Interviewer: The starting design is a 123-residue nanobody against a winged helix-turn-helix transcriptional regulator from the Asgard group.

The target is: MSDEDLEAWRKRALEKNPQRDPLDEHRRALRAMQNPIRREIISMLKEEALSTDELAKSLNLDEKTLQYHLQFLKDIFFIKIEGNIVDLTPPGVAYARKVLE

The starting binder is: QWQLVESGGGLVQAGGSLRLSCTASGFTVSSKLMGWYRQTAGNEREWVAFIALLGITNYADSVKGRFTISRDNAKNTVYLQMNSLKPEDTAVYYCAAKIFRGRGSYGTRALYWGQGTPVTVSS

How does it sit?

Designer: Every structure and binding outcome here is computed rather than measured. Numbering runs sequentially along each chain, without an antibody scheme. The binder's CDR2 loop lies against the target helix carrying Glu40, while CDR3 reaches target Glu48 and Glu54. Binder Leu33, Trp47, Phe50 and Asn58 cover target Ser58 to Asn60.

Interviewer: Tell me whether tyrosine in place of binder Ile56, with histidine in place of Gly102, improves affinity.

Designer: No, predicted affinity drops. Ile56 rests on target Pro36, Ile37 and Glu40, and the Gly102 backbone hydrogen-bonds to target Glu48. The variant has no reliable pose, so crowding by the rings is only a guess.

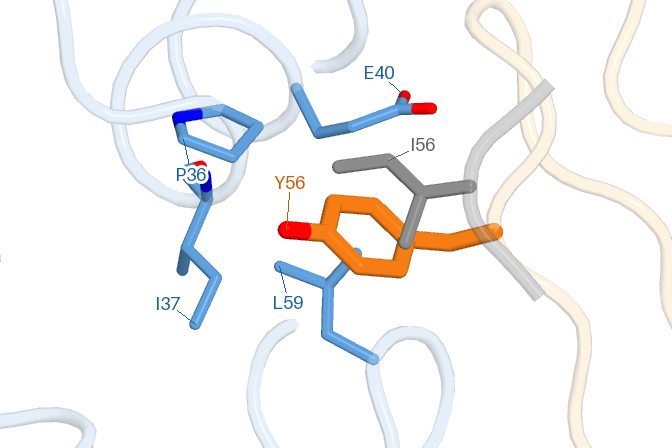
Tyrosine in place of Ile56 near target Pro36, Ile37 and Glu40, with the old side chain gray, the new orange and the target's residues blue. Each close-up shows one of several predicted models, with close polar atoms joined by dashes; the text goes by what most predictions agree on, which may be fewer bonds.

Interviewer: Is binding worse or better with glutamate in place of binder Thr108 and asparagine in place of Arg109?

Designer: Neither; it is predicted to be about unchanged. Arg109 forms salt bridges with target Glu48 and Glu54, which asparagine only brushes. Position 108 goes from no stable contact to grazing target Glu54. Those bridges appear dispensable, but the start remains the running best.

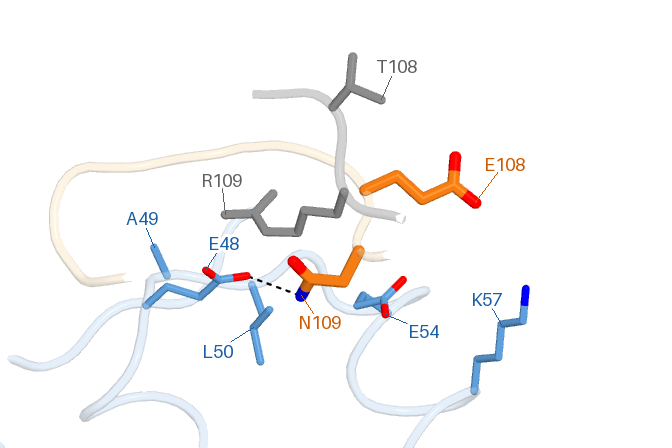
Asparagine in place of Arg109 and glutamate in place of Thr108, near target Glu48 and Glu54.

Interviewer: Does aspartate in place of binder Gly55, with valine in place of Ile56, do anything to binding?

Designer: Yes, it weakens modelled binding. Gly55 skims target Glu40, and Ile56 lies against it. Aspartate might repel that glutamate, or valine cover less of the helix, but the variant's placement is too uncertain to tell.

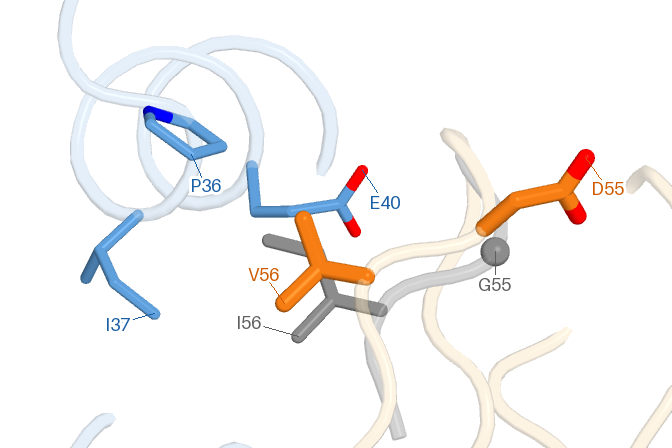
Valine in place of Ile56 and aspartate in place of Gly55, near target Pro36, Ile37 and Glu40.

Interviewer: Would glycine in place of Leu33 and leucine in place of Arg101 make this binder worse or better?

Designer: Worse, by prediction, with no dependable pose. Glycine removes the side chain that meets target Ser58. Arg101 bonds to target Glu48 through its backbone, which leucine could in principle do too, but the effects cannot be separated.

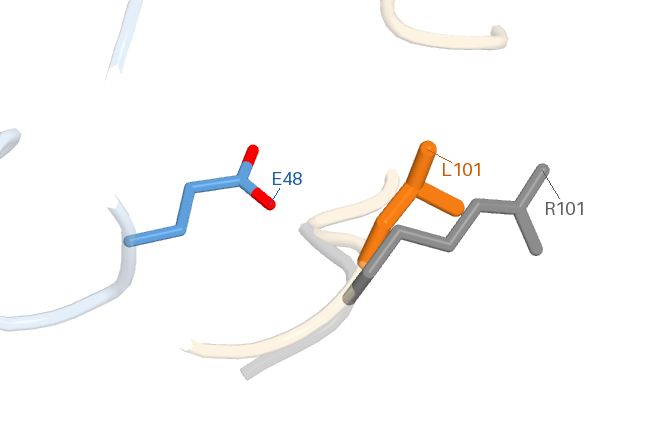
Leucine in place of Arg101, near target Glu48.

Interviewer: Does alanine in place of binder Arg101, with isoleucine in place of Arg103, favour binding or disfavour it?

Designer: The predictions disfavour it. Arg103 hydrogen-bonds to the backbone of target Leu45 and pairs with target Asp87. An isoleucine side chain can do neither, which may matter, though the variant cannot be placed with confidence.

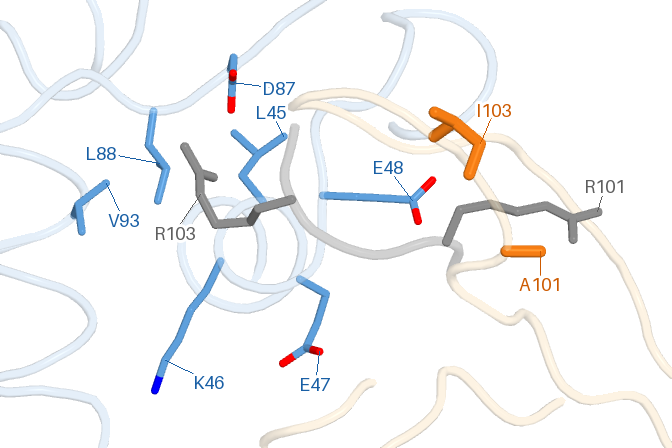
Isoleucine in place of Arg103 and alanine in place of Arg101, laid onto the earlier pose near target Leu45, Glu48 and Asp87.

Interviewer: Does tryptophan in place of binder Phe50, with leucine in place of Ile56, improve affinity?

Designer: No, predicted affinity is roughly steady. Position 50 trades contact with target Ser58 for packing and a hydrogen bond at target Leu59. Leu56 adds a backbone bond to target Glu40, while binder Arg109 loses its bridge to target Glu54. Gains and losses may cancel, and neither replacement is kept.

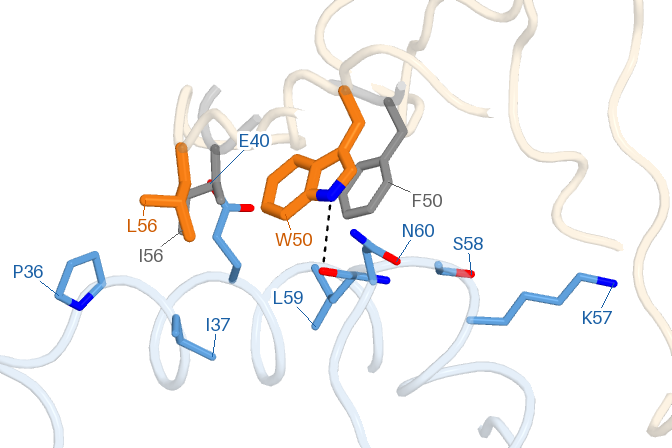
Leucine in place of Ile56 and tryptophan in place of Phe50, near target Glu40, Ser58 and Leu59.

Interviewer: Is binding worse or better with leucine in place of both binder Ala52 and Ile56?

Designer: Far better in the predictions, and this becomes the running best. Leu52 meets target Glu40 as alanine does, Leu56 again adds its backbone bond, and binder Lys98 gains a salt bridge with target Glu54. The larger residue at 52 plausibly fills space, although it never appears without Leu56.

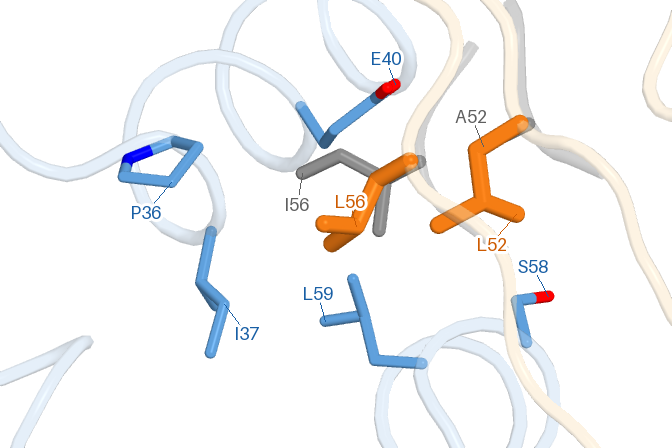
Leucine in place of both Ile56 and Ala52, near target Ile37, Glu40 and Leu59.

Interviewer: On that background, does alanine in place of binder Phe100, with lysine in place of Gly107, do anything?

Designer: Yes, it greatly weakens predicted binding. Phe100 lies across target Glu47 and Glu48, whereas alanine reaches only Glu48. Lys107 loses glycine's light touch on target Ala49, Leu50 and Glu54. Either the missing ring or the added bulk could be responsible.

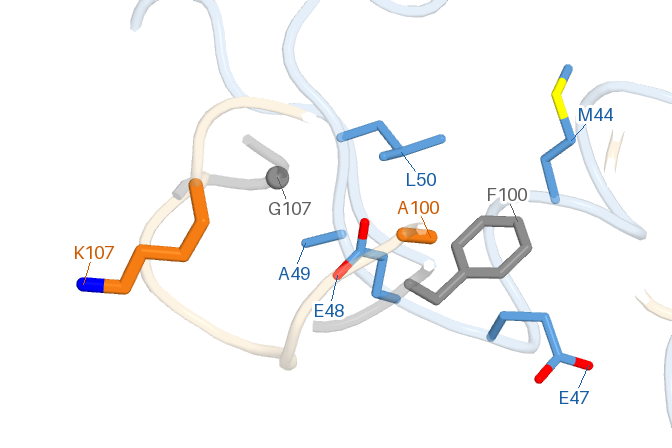
Alanine in place of Phe100 and lysine in place of Gly107, near target Glu47, Glu48 and Leu50.

Interviewer: Would asparagine in place of Leu53 and threonine in place of Leu54 make the binder worse or better?

Designer: Far worse, as modelled, and no trustworthy pose emerges. Together the leucines cover target Arg39, Glu40, Ser43 and Met44, while their backbones bond to Glu40. Smaller, polar side chains probably cover that helix face poorly.

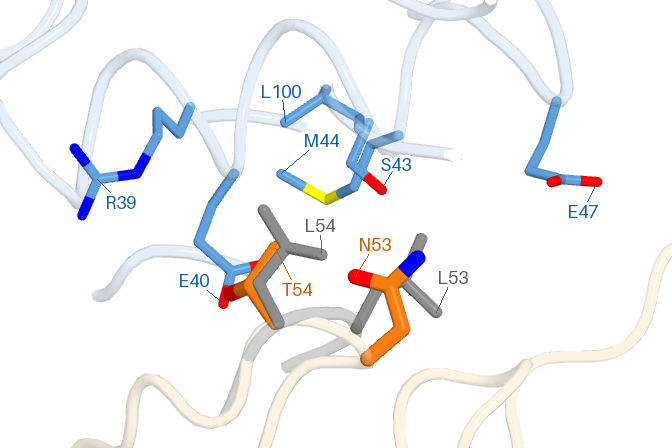
Threonine in place of Leu54 and asparagine in place of Leu53, laid onto the earlier pose near target Glu40, Ser43 and Met44.

Interviewer: Does histidine in place of binder Gly55, with threonine in place of Arg103, favour binding or disfavour it?

Designer: It strongly disfavours predicted binding. In the running best, Gly55 bonds through its backbone to target Glu40, and Arg103 pairs with target Asp87. Histidine may distort the turn, and threonine lacks the charge, but the new contacts are unresolved.

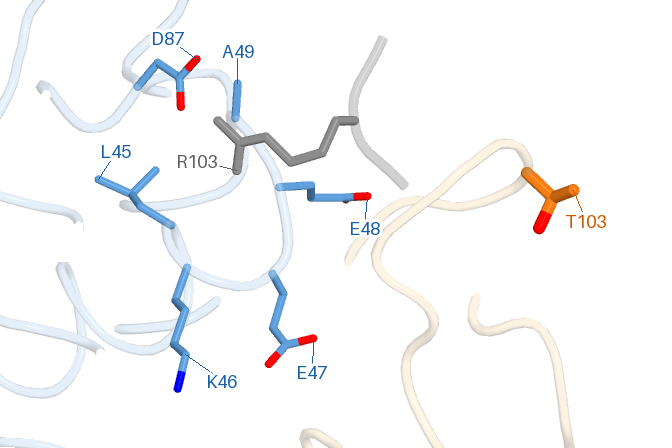
Threonine in place of Arg103, laid onto the earlier pose near target Leu45, Glu48 and Asp87.

Interviewer: Tell me whether isoleucine in place of binder Tyr106, with serine in place of Arg109, improves affinity.

Designer: Yes, predicted affinity improves, and both carry forward. Ile106 keeps tyrosine's contact with target Ile85. Serine hydrogen-bonds to target Glu54 where arginine makes a salt bridge, and binder Phe100 now reaches target Met44. Smaller residues may let CDR3 settle closer.

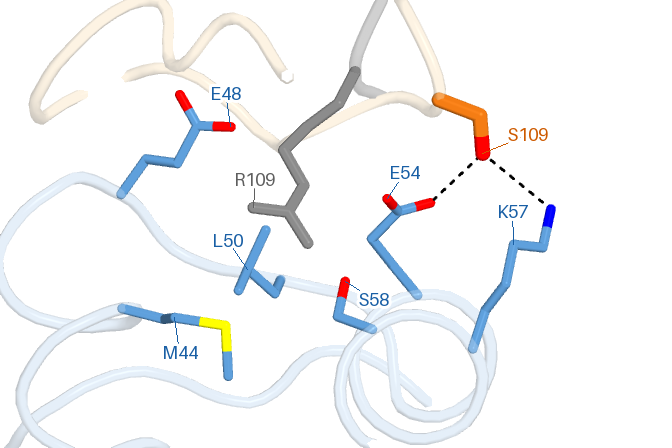
Serine in place of Arg109, near target Leu50, Glu54 and Ser58.

Interviewer: Is binding worse or better with alanine in place of binder Arg101 and tyrosine in place of Arg103?

Designer: Worse, the predictions say. Position 101 loses its backbone bond to target Glu48, and tyrosine keeps none of Arg103's links to target Leu45, Glu47, Glu48 and Asp87. This stretch of CDR3 seems to loosen.

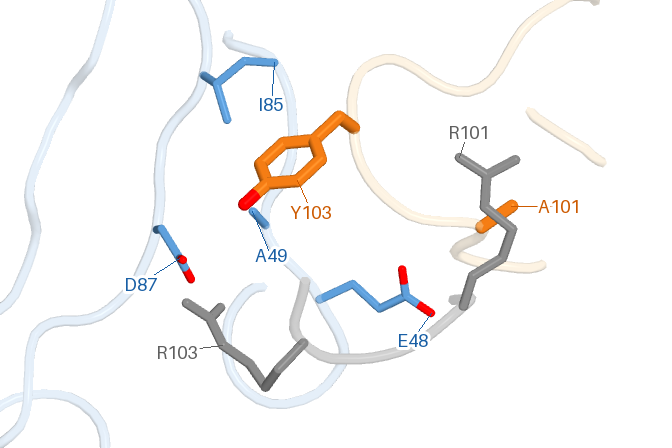
Tyrosine in place of Arg103 and alanine in place of Arg101, with the old binder laid onto the new pose near target Glu48 and Asp87.

Interviewer: Does isoleucine in place of binder Leu54, with leucine in place of Thr108, do anything at all?

Designer: Yes, computed binding weakens sharply. Position 54 gains target Pro36 but gives up Ser43 and Leu100, and binder Gly55 and Leu56 lose their backbone bonds to target Glu40. Branching near the backbone may upset the turn, though position 108 also loses its faint contact with target Glu54.

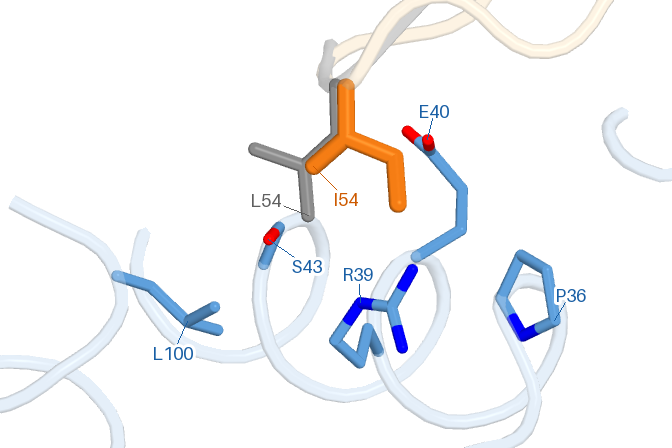
Isoleucine in place of Leu54, near target Pro36, Glu40, Ser43 and Leu100.

Interviewer: Would alanine in place of Leu52 and arginine in place of Lys98 make the binder worse or better?

Designer: Worse, by prediction. Alanine cannot reach target Leu59, which Leu52 now touches. Arg98 keeps the bridge to target Glu54 but sits near the like charge of target Lys57, and binder Asn58 lets go of target Leu59 and Asn60. Both replacements could contribute.

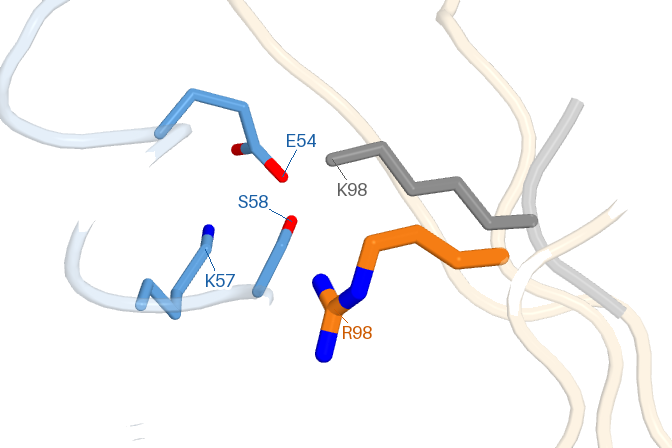
Arginine in place of Lys98, near target Glu54, Lys57 and Ser58.

Interviewer: Does isoleucine in place of binder Leu33, with threonine in place of Ser109, favour binding or disfavour it?

Designer: It favours modelled binding, giving a new running best. Ile33 keeps target Met44 but leaves Ser58. Thr109 retains serine's hydrogen bond to target Glu54 and adds packing and a backbone bond. Binder Ser105 and Gly107 gain bonds to target Glu48 and Ser51 respectively, suggesting a better-seated loop.

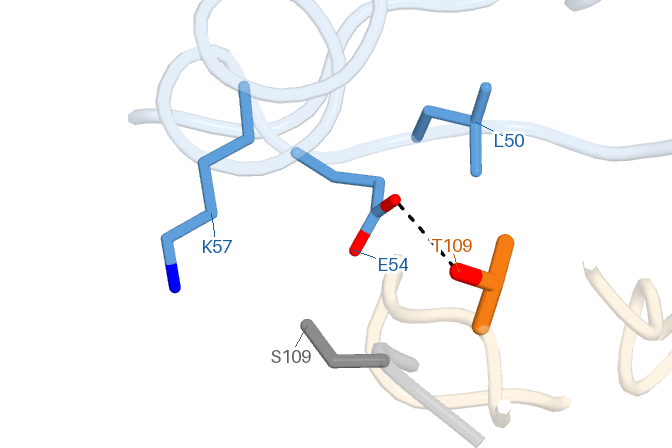
Threonine in place of Ser109, near target Leu50, Glu54 and Lys57.

Interviewer: Does arginine in place of binder Lys98, with serine in place of Thr108, improve affinity?

Designer: No, expected affinity drops. Arginine keeps the bridge to target Glu54 but loses lysine's hydrogen bond to target Ser58, while position 108 stays peripheral. Both variants with Arg98 fall behind, which points toward lysine without isolating it.

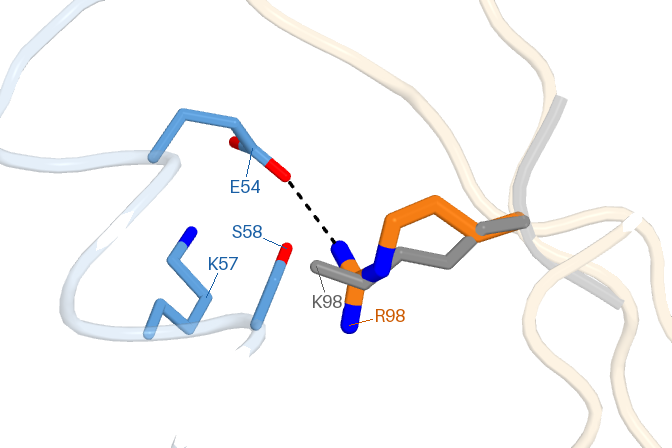
Arginine in place of Lys98, beside target Glu54, Lys57 and Ser58.

Interviewer: Is binding worse or better with asparagine in place of binder Phe50 and histidine in place of Tyr59?

Designer: Neither; predicted binding is similar, so the running best stands. Asn50 swaps packing against target Ser58 for a bond to its backbone. That may offset the bonds that binder positions 58 and 59 lose to target Ser58, Leu59 and Asn60.

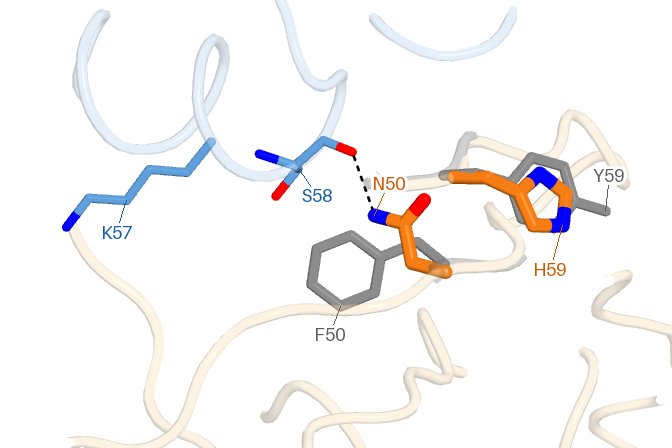
Asparagine in place of Phe50 and histidine in place of Tyr59, near target Lys57 and Ser58.

Interviewer: Does glutamine in place of binder Leu52, with alanine in place of Gly102, do anything to binding?

Designer: Yes, it is predicted to weaken it greatly. Gln52 keeps leucine's contacts and bonds to the backbone of target Ser58, a bond binder Asn58 loses. Binder positions 102 and 105 both lose their bonds to target Glu48. The added methyl may disturb CDR3, or burying a polar amide may be costly.

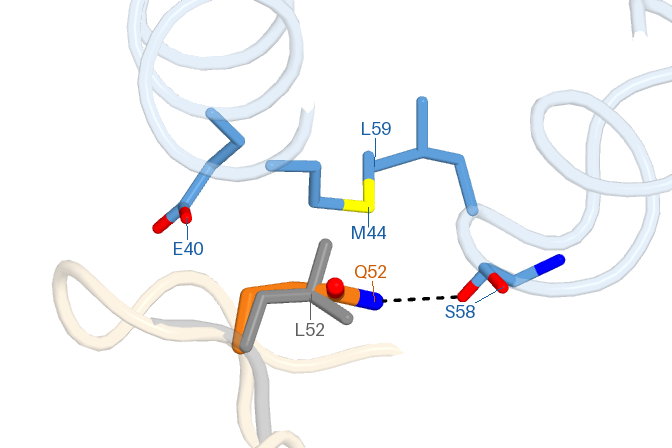
Glutamine in place of Leu52, near target Glu40, Ser58 and Leu59.

Interviewer: Which design is best overall?

Designer: The one carrying Ile33, Leu52, Leu56, Ile106 and Thr109. It is predicted to bind far better than the start, with a confidently modelled interface.

Its sequence is: QWQLVESGGGLVQAGGSLRLSCTASGFTVSSKIMGWYRQTAGNEREWVAFILLLGLTNYADSVKGRFTISRDNAKNTVYLQMNSLKPEDTAVYYCAAKIFRGRGSIGTTALYWGQGTPVTVSS

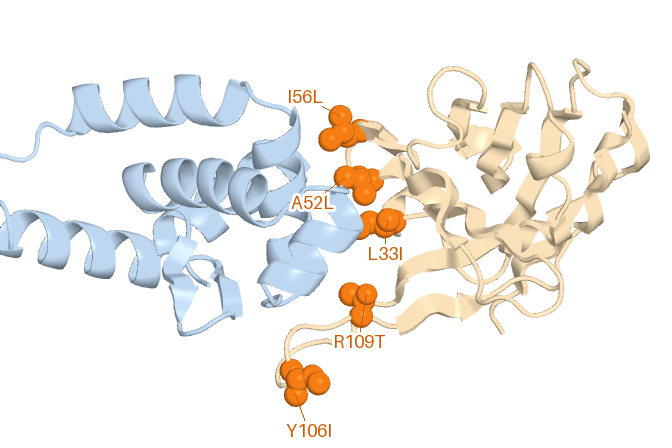
The whole final complex, with the target pale blue, the binder pale orange and side chains that differ from the start as orange spheres.

Interviewer: What does this target want from a binder?

Designer: The predictions favour a nonpolar CDR2, with leucines at 52, 53, 54 and 56 around Gly55, covering the helix while the loop's backbone bonds to target Glu40. Alongside it, binder Ile33 and Phe100 meet target Met44.

In CDR3 they favour Lys98 and a small hydroxyl residue at 109 facing target Glu54, plus glycines at 102 and 107, whose backbones bond to target Glu48 and Ser51. Binder Arg101 and Arg103 look worth keeping, although Arg103 is not among the final design's contacts. Binder position 50 appears tolerant.

Since the replacements come in pairs, individual cautions are inferences. The predictions argue against enlarging the binder's glycines at 55, 102 and 107, making its CDR2 leucines smaller or polar, branching near the backbone at 54, removing the ring at 100, or putting arginine at 98.